# Reading a nanobody interface on a CBS domain protein

The surface this nanobody covers on its target, a CBS domain-containing protein, includes a helix with acidic side chains, a partly hydrophobic strand and a loop carrying an arginine.

Target sequence: MLLVRHIMKKNVLVLTEDATVKDTLDLMLENYAGSVVIVDKETGRKPIGIVTERDILSKIVNLRKPLETPIKEIMSSPVITISPDEPVEKAAELMTEKKIKKLPVVENGELVGIITLTDIVASGVKLEEAVLRELARWFPIRKRQLMGG

Starting nanobody: QVQLVESGGGLVQTGDSLRLSCAASGRTVSIVAMGWFRQAPGKERELVAAIYWGDGRTYYADFAKGRFTISRDNAKNMLYLRMSSLKPEDTAVYYCAARQFFSTDFDPSNFQYWGQGTQVTVSS

In silico complex, binder last:
Amino acid sequence: MLLVRHIMKKNVLVLTEDATVKDTLDLMLENYAGSVVIVDKETGRKPIGIVTERDILSKIVNLRKPLETPIKEIMSSPVITISPDEPVEKAAELMTEKKIKKLPVVENGELVGIITLTDIVASGVKLEEAVLRELARWFPIRKRQLMGG
Amino acid sequence: QVQLVESGGGLVQTGDSLRLSCAASGRTVSIVAMGWFRQAPGKERELVAAIYWGDGRTYYADFAKGRFTISRDNAKNMLYLRMSSLKPEDTAVYYCAARQFFSTDFDPSNFQYWGQGTQVTVSS
Repeated sequence: MLLVRHIMKKNVLVLTEDATVKDTLDLMLENYAGSVVIVDKETGRKPIGIVTERDILSKIVNLRKPLETPIKEIMSSPVITISPDEPVEKAAELMTEKKIKKLPVVENGELVGIITLTDIVASGVKLEEAVLRELARWFPIRKRQLMGG
Repeated sequence: QVQLVESGGGLVQTGDSLRLSCAASGRTVSIVAMGWFRQAPGKERELVAAIYWGDGRTYYADFAKGRFTISRDNAKNMLYLRMSSLKPEDTAVYYCAARQFFSTDFDPSNFQYWGQGTQVTVSS
């Protein structure tokens, strides 16, 4: 059985909760990334949220808010996470249920990785037909995989 | 877009102490961890010590435990390595490194920014 720990990325792009939208955009651009995991400022190892390019576009740019806005104000919170010991199929089911493409992977309350829809597709795991149908409906997998991020 | 500049290297005698410094500038708000690495001629770059920038948790290579101390000054964006009881086998170029990605290991490939290095030579 293929587990989340077998396909997750171990390097995770993060910022602390008191970072700004400007900091987040700069980090995304430097790393060609579409999202950043937000961690607590006390340890820097506990995920508390996630911010995507779409979040910034919809919550800052469209509303004409300043780039100095703290990222905590727009991040998705509480963050939805998964254990590295869960089957990859469970990650896919959770992504479908919550309509998200990325899950921080948490062990003992601390960040250990990140799993993406792209990782699951690339793994070749067989998913339930209903899950595949929902993923294709919400996420054009082929296009997004080729664009990276 | 983080620049790192090391200083404090040089020629010392066996048993001496030396303090290395590293100044970080640029987009430092995104630094997750920093570390010291070393590379002797003909060898691969290896971890000496690392520190998480947030809470200051430290990690040391086995050869460094008890002899070397990593520390940071967040207000000045400075990283330090105090090396004591130096031995000829500590002779190497020492590099300051920083990373923007969270990771649970300290392999050199996980660090995005590197200084140019400072030579430490320990004579018999």

The binder's CDR1 meets the helix, with its Arg27 pairing with target Asp26 and Glu30. CDR2 faces target Thr43 and Arg45, while CDR3 lies along the stretch from Asn11 to Val14. Numbering is sequential along each chain, not an antibody scheme. All structures and outcomes here come from computation, not from measured binding.

## Around target Arg45 and Val14

The first variant makes the edit Tyr52→Trp in CDR2, and predicted binding stays put. Both rings rest against target Arg45, as aromatic side chains often do with arginine. Tyrosine is kept.

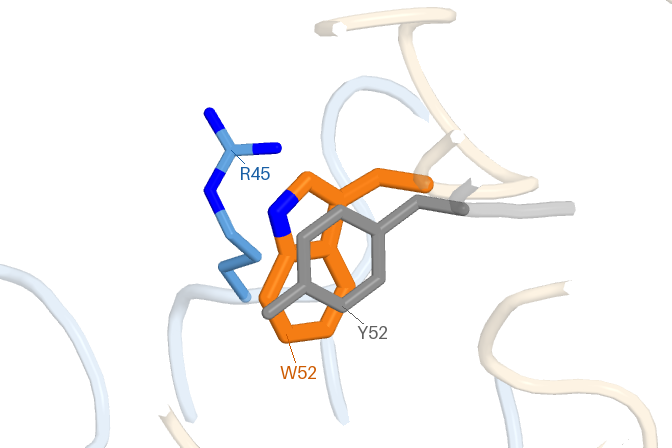
Tyr52→Trp beside target Arg45, with the old side chain gray, the new one orange and target residues blue. Throughout, dashed lines are the polar contacts of just the one model drawn; the text goes by what most predictions agree on, which may be fewer bonds.

Arg27→Gln and Phe102→Pro together are predicted to destabilize the complex severely. No reliable pose emerges, so the new contacts are unknown. Glutamine lacks the charge for the salt bridges to the helix, and proline lacks the backbone NH that may serve Phe102's hydrogen bond with target Val12. Either could be responsible.

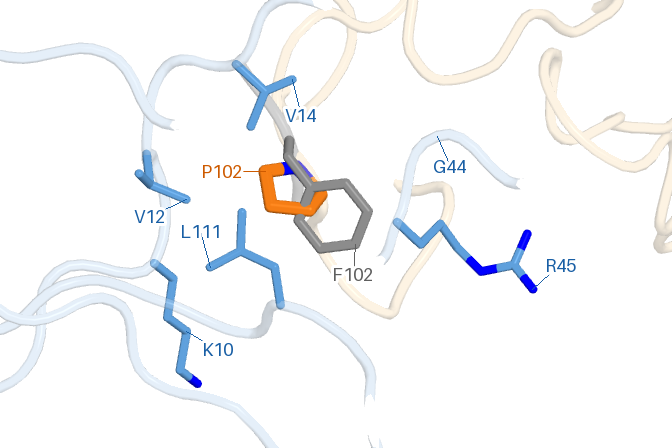
Phe102→Pro, with target Val12, Val14, Arg45 and Leu111.

According to the prediction, Gly54→Ser binds better than the starting design. Glycine makes no consistent contact, whereas serine sits against target Thr43. A small polar side chain plausibly fills a gap beside this loop, and the edit is carried forward.

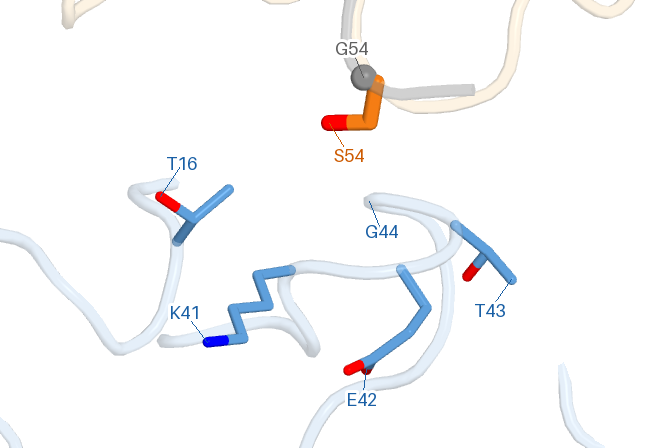
Gly54→Ser by the target loop from Lys41 to Gly44.

Phe102→Leu gives a tighter predicted binder and is also adopted. Leucine keeps the backbone hydrogen bond with target Val12 and, like phenylalanine, nestles against Val14, Arg45 and Leu111. It may fit this largely hydrophobic spot more comfortably, though the unchanged contacts do not explain the gain.

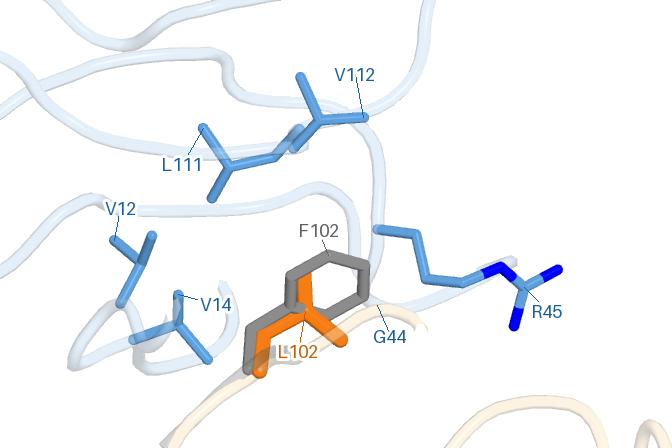
Phe102→Leu among target Val12, Val14, Arg45 and Leu111.

Versus the best design so far, Tyr52→Arg is probably a much weaker binder. Arginine still lies against target Arg45, but now brings a positive charge where a neutral ring was, so repulsion is a likely cause. Binder Ser54 and Asp55 also stop resting on target Thr43, although Ser54 gains a hydrogen bond to its backbone.

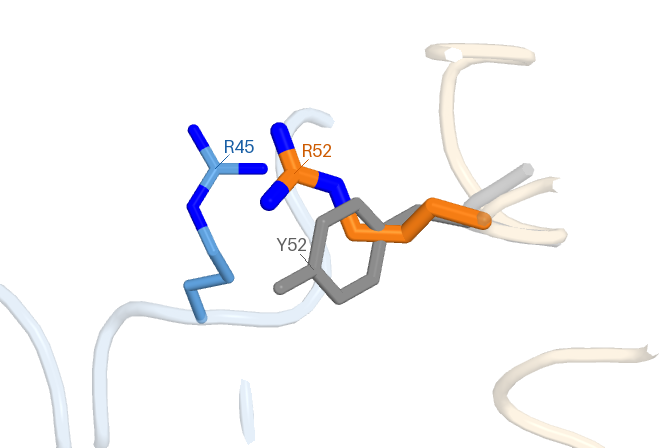
Tyr52→Arg next to target Arg45.

## The helix edge and the strand

With Gln100→Leu in CDR3, computed binding is about level. Glutamine touches target Leu27 and hydrogen-bonds to Asn31, while leucine only grazes these and the nearby strand. That hydrogen bond seems dispensable, but leucine offers no advantage, so glutamine stays.

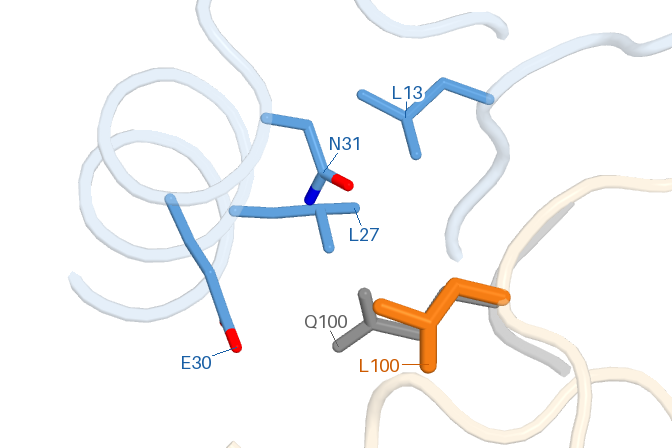
Gln100→Leu near target Leu13, Leu27, Glu30 and Asn31.

Leu102→Thr greatly destabilizes the modelled complex. The backbone bond with target Val12 and the contact with Val14 survive, but threonine no longer reaches Arg45 or Leu111. Shorter and more polar, it probably leaves this spot underfilled.

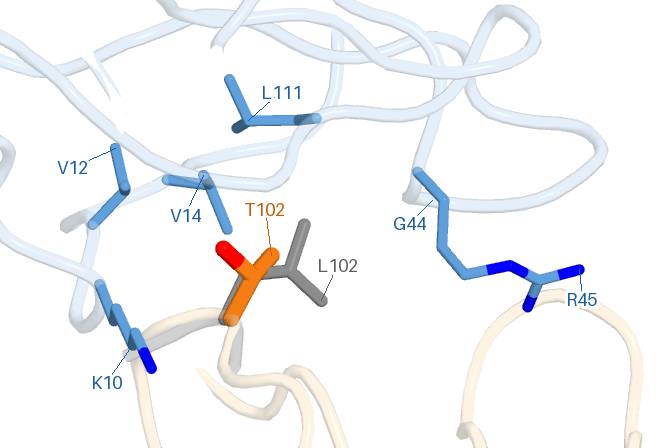
Leu102→Thr, with target Val12, Val14, Arg45 and Leu111.

## The Arg45 loop

The Tyr52→Lys variant is predicted to bind far worse than the best design so far. Lysine makes no lasting target contact, CDR2 shifts around target Thr43 as it did with arginine, and binder Arg57 stops leaning on Arg45. Both positive replacements fare badly where both rings are tolerated, suggesting that target Arg45 prefers a neutral aromatic partner here.

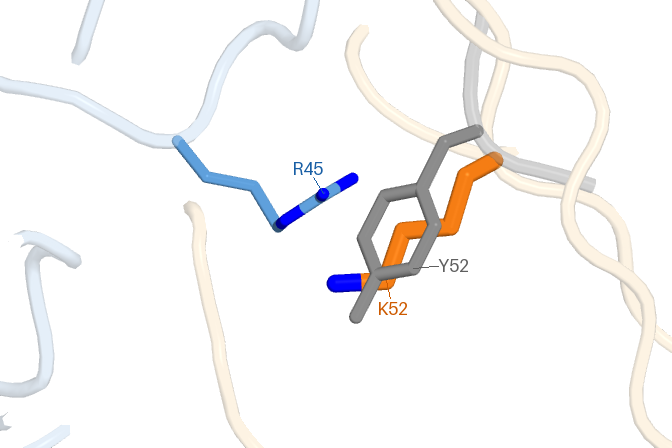
Tyr52→Lys beside target Arg45.

Combining Asp55→Glu with Leu102→Val yields a much looser predicted binder. Glutamate preserves the salt bridge to target Arg45 but gives up aspartate's contact with Thr43. Valine still meets Val14 and Leu111 yet, like threonine, falls short of Arg45. The two effects cannot be separated.

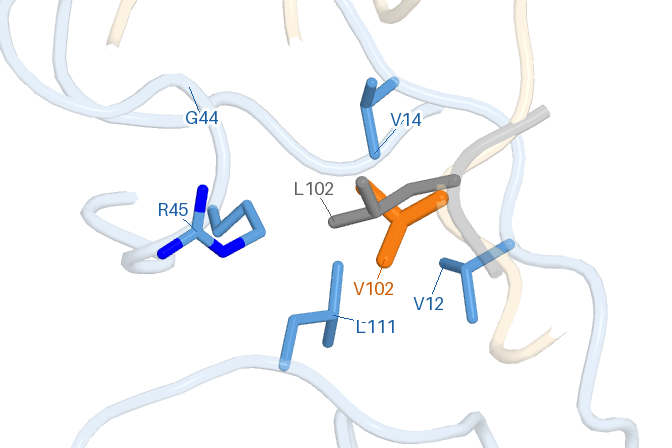
Leu102→Val, with target Val12, Val14, Arg45 and Leu111.

## Along target Lys10 to Leu13

Ser103→Leu is probably a weaker binder than the best design so far. Serine by now only brushes target Lys10 and Asn11, and leucine presses against both, while binder Thr104 loses touch with target Val112. More contact need not help: a greasy side chain may be a poor match for these polar neighbours.

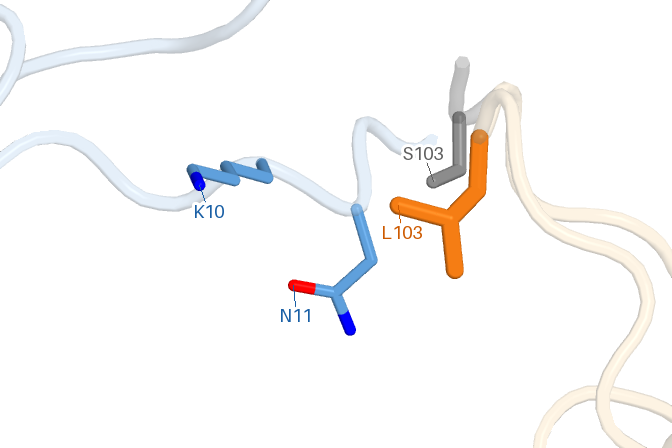
Ser103→Leu beside target Lys10 and Asn11.

With Ser103→Asn, predicted binding hardly moves. Asparagine lies against target Lys10 and hydrogen-bonds to Asn11. Binder Thr104 again leaves Val112, so that loss alone is unlikely to explain leucine's result, and polarity looks the better explanation. Serine remains for now.

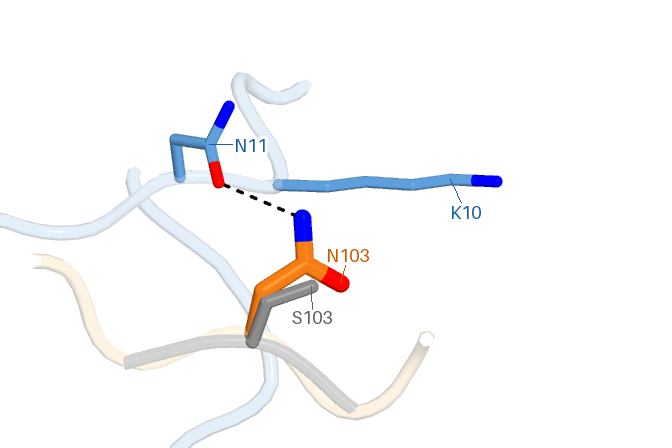
Ser103→Asn beside target Lys10 and Asn11.

Phe101→Asn destabilizes the computed complex. The ring spans target Asn11, Val12, Leu13 and Asn31, whereas asparagine no longer reaches Asn31. The smaller, polar side chain presumably covers this surface less well, especially the hydrophobic Leu13.

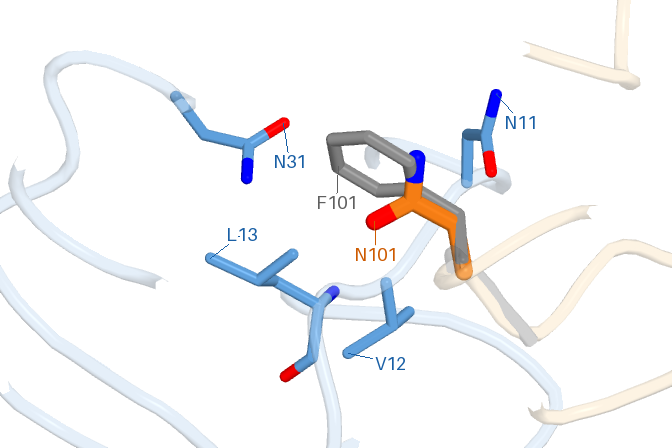
Phe101→Asn, with target Asn11, Val12, Leu13 and Asn31.

## Charges near target Arg45

The prediction has Asp55→Ser binding far worse than the best design so far. Serine still touches target Thr43, but the salt bridge to Arg45 disappears, as does binder Thr104's contact with Val112. The negative charge probably matters, particularly with binder Arg57 also close to Arg45.

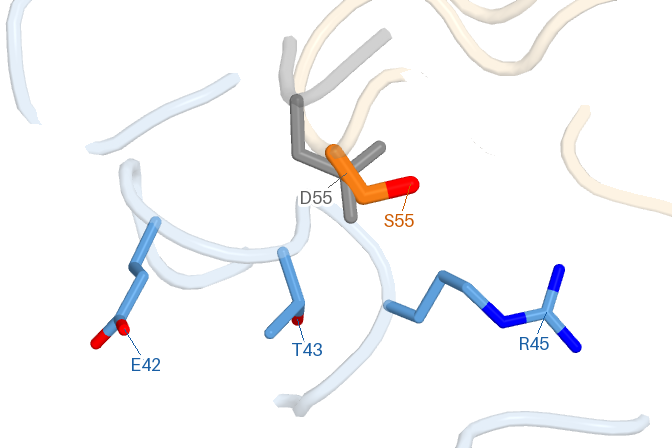
Asp55→Ser near target Glu42, Thr43 and Arg45.

Arg57→Lys paired with Ser103→Asn produces a tighter predicted binder, and both edits are carried forward. Lysine stays near target Arg45 without pressing against it as arginine did, and gives up the salt bridge to Glu110. Asn103 hydrogen-bonds to target Asn11. Since Ser103→Asn alone made little difference, the gain likely comes from lysine or the combination, perhaps by easing the crowding of positive charges.

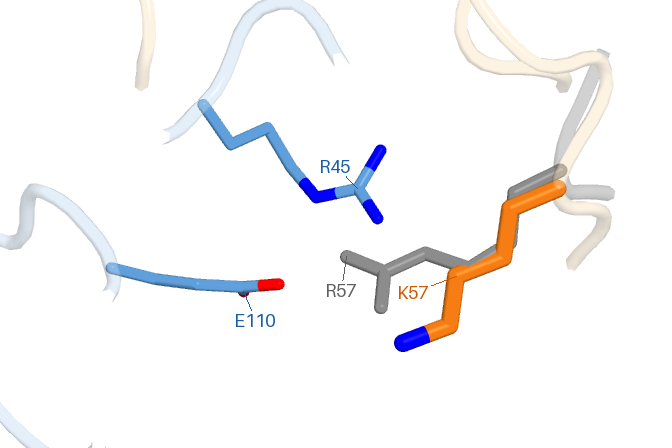
Arg57→Lys, with target Arg45 and Glu110.

## Around target Asn11

Versus this updated design, Phe101→Trp is probably an equally good binder. Tryptophan covers the same target residues, and hydrogen bonds appear from binder Gln100 to target Glu30 and from binder Gln112 to target Asn31. These bring no clear benefit, so phenylalanine stays.

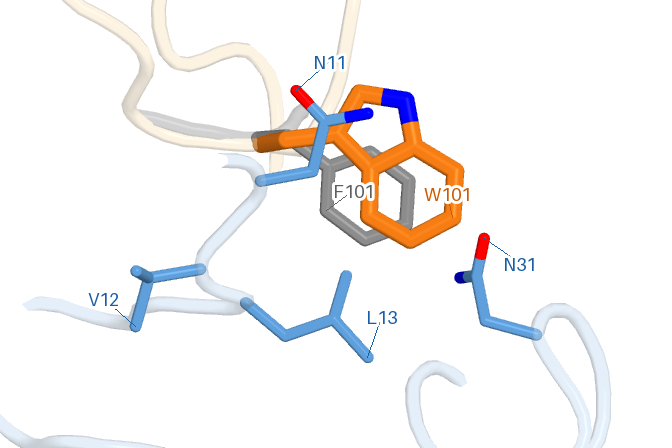
Phe101→Trp against target Asn11, Val12, Leu13 and Asn31.

With Asn110→Leu, predicted binding goes up, and the edit is kept. Both side chains merely skim target Asn11, so direct contact does not explain the gain. Elsewhere, binder Val32 now meets target Val14, Phe101 leaves Asn31, and the Gln100 and Gln112 hydrogen bonds appear. Leucine may act indirectly, by changing how CDR3 sits.

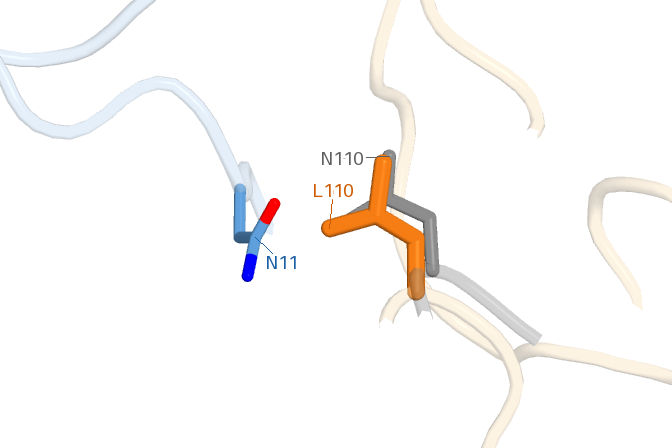
Asn110→Leu near target Asn11.

Ser54→Gly together with Asn103→Leu strongly destabilizes the modelled complex. Glycine only grazes target Glu42 and Thr43, and leucine trades the hydrogen bond to Asn11 for simple contact with Lys10 and Asn11. Each residue was the poorer choice in an earlier comparison, so both may contribute.

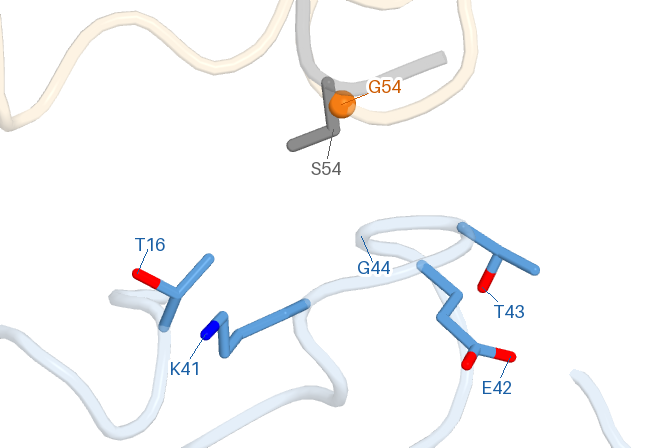
Ser54→Gly by the target loop from Lys41 to Gly44.

According to the prediction, Phe101→Leu binds worse than the best design so far. Leucine touches target Asn11 and Leu13 just as the ring does, but binder Val32 leaves Val14, and the hydrogen bonds from binder Gln1 and Gln112 to the helix vanish. Taken with asparagine and tryptophan, this suggests that the position needs a broad ring, not just hydrophobicity.

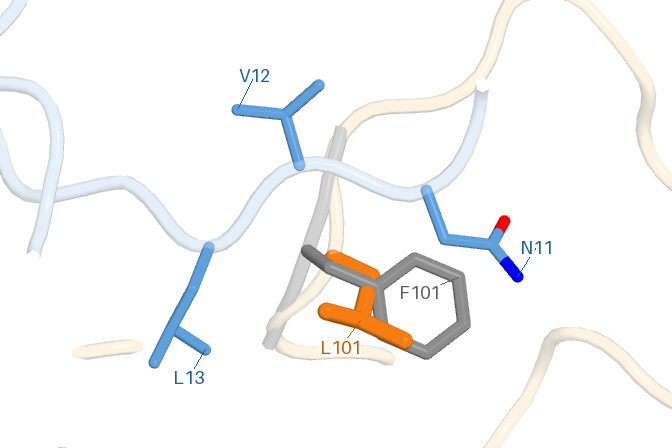
Phe101→Leu, with target Asn11, Val12 and Leu13.

## What this target wants from a binder

The best design overall carries Gly54→Ser, Arg57→Lys, Phe102→Leu, Ser103→Asn and Asn110→Leu. It is predicted to bind far better than the start, with a confidently modelled interface.

Final nanobody: QVQLVESGGGLVQTGDSLRLSCAASGRTVSIVAMGWFRQAPGKERELVAAIYWSDGKTYYADFAKGRFTISRDNAKNMLYLRMSSLKPEDTAVYYCAARQFLNTDFDPSLFQYWGQGTQVTVSS

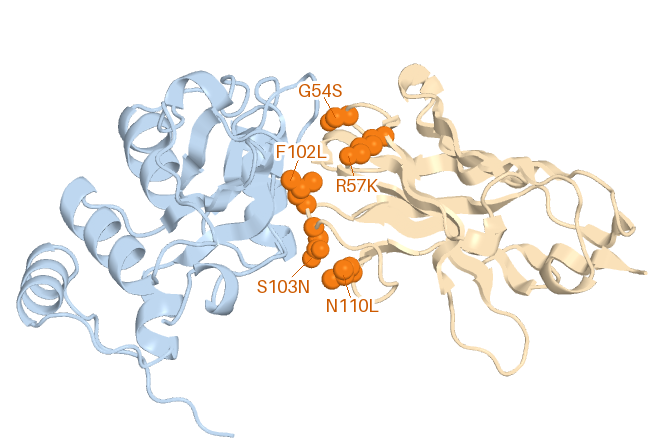
The whole final complex, with the target pale blue, the binder pale orange and side chains that differ from the start as orange spheres.

Around target Arg45, the predictions favor an aromatic ring at binder position 52 and aspartate at 55, with serine at 54 against Thr43. Lysine is favored at 57, though it was tested only alongside Asn103.

Along the target's Asn11 to Val14 stretch, they favor an aromatic ring at binder position 101, leucine at 102 with its backbone bond to Val12, and a small polar residue at 103. Leucine at 110 appears to help indirectly. Binder Arg27 keeps its salt bridges to the acidic helix, although its contribution was never isolated.

The predictions argue against a positive charge at 52, losing the negative charge at 55, shrinking 101, a short side chain at 102 and leucine at 103.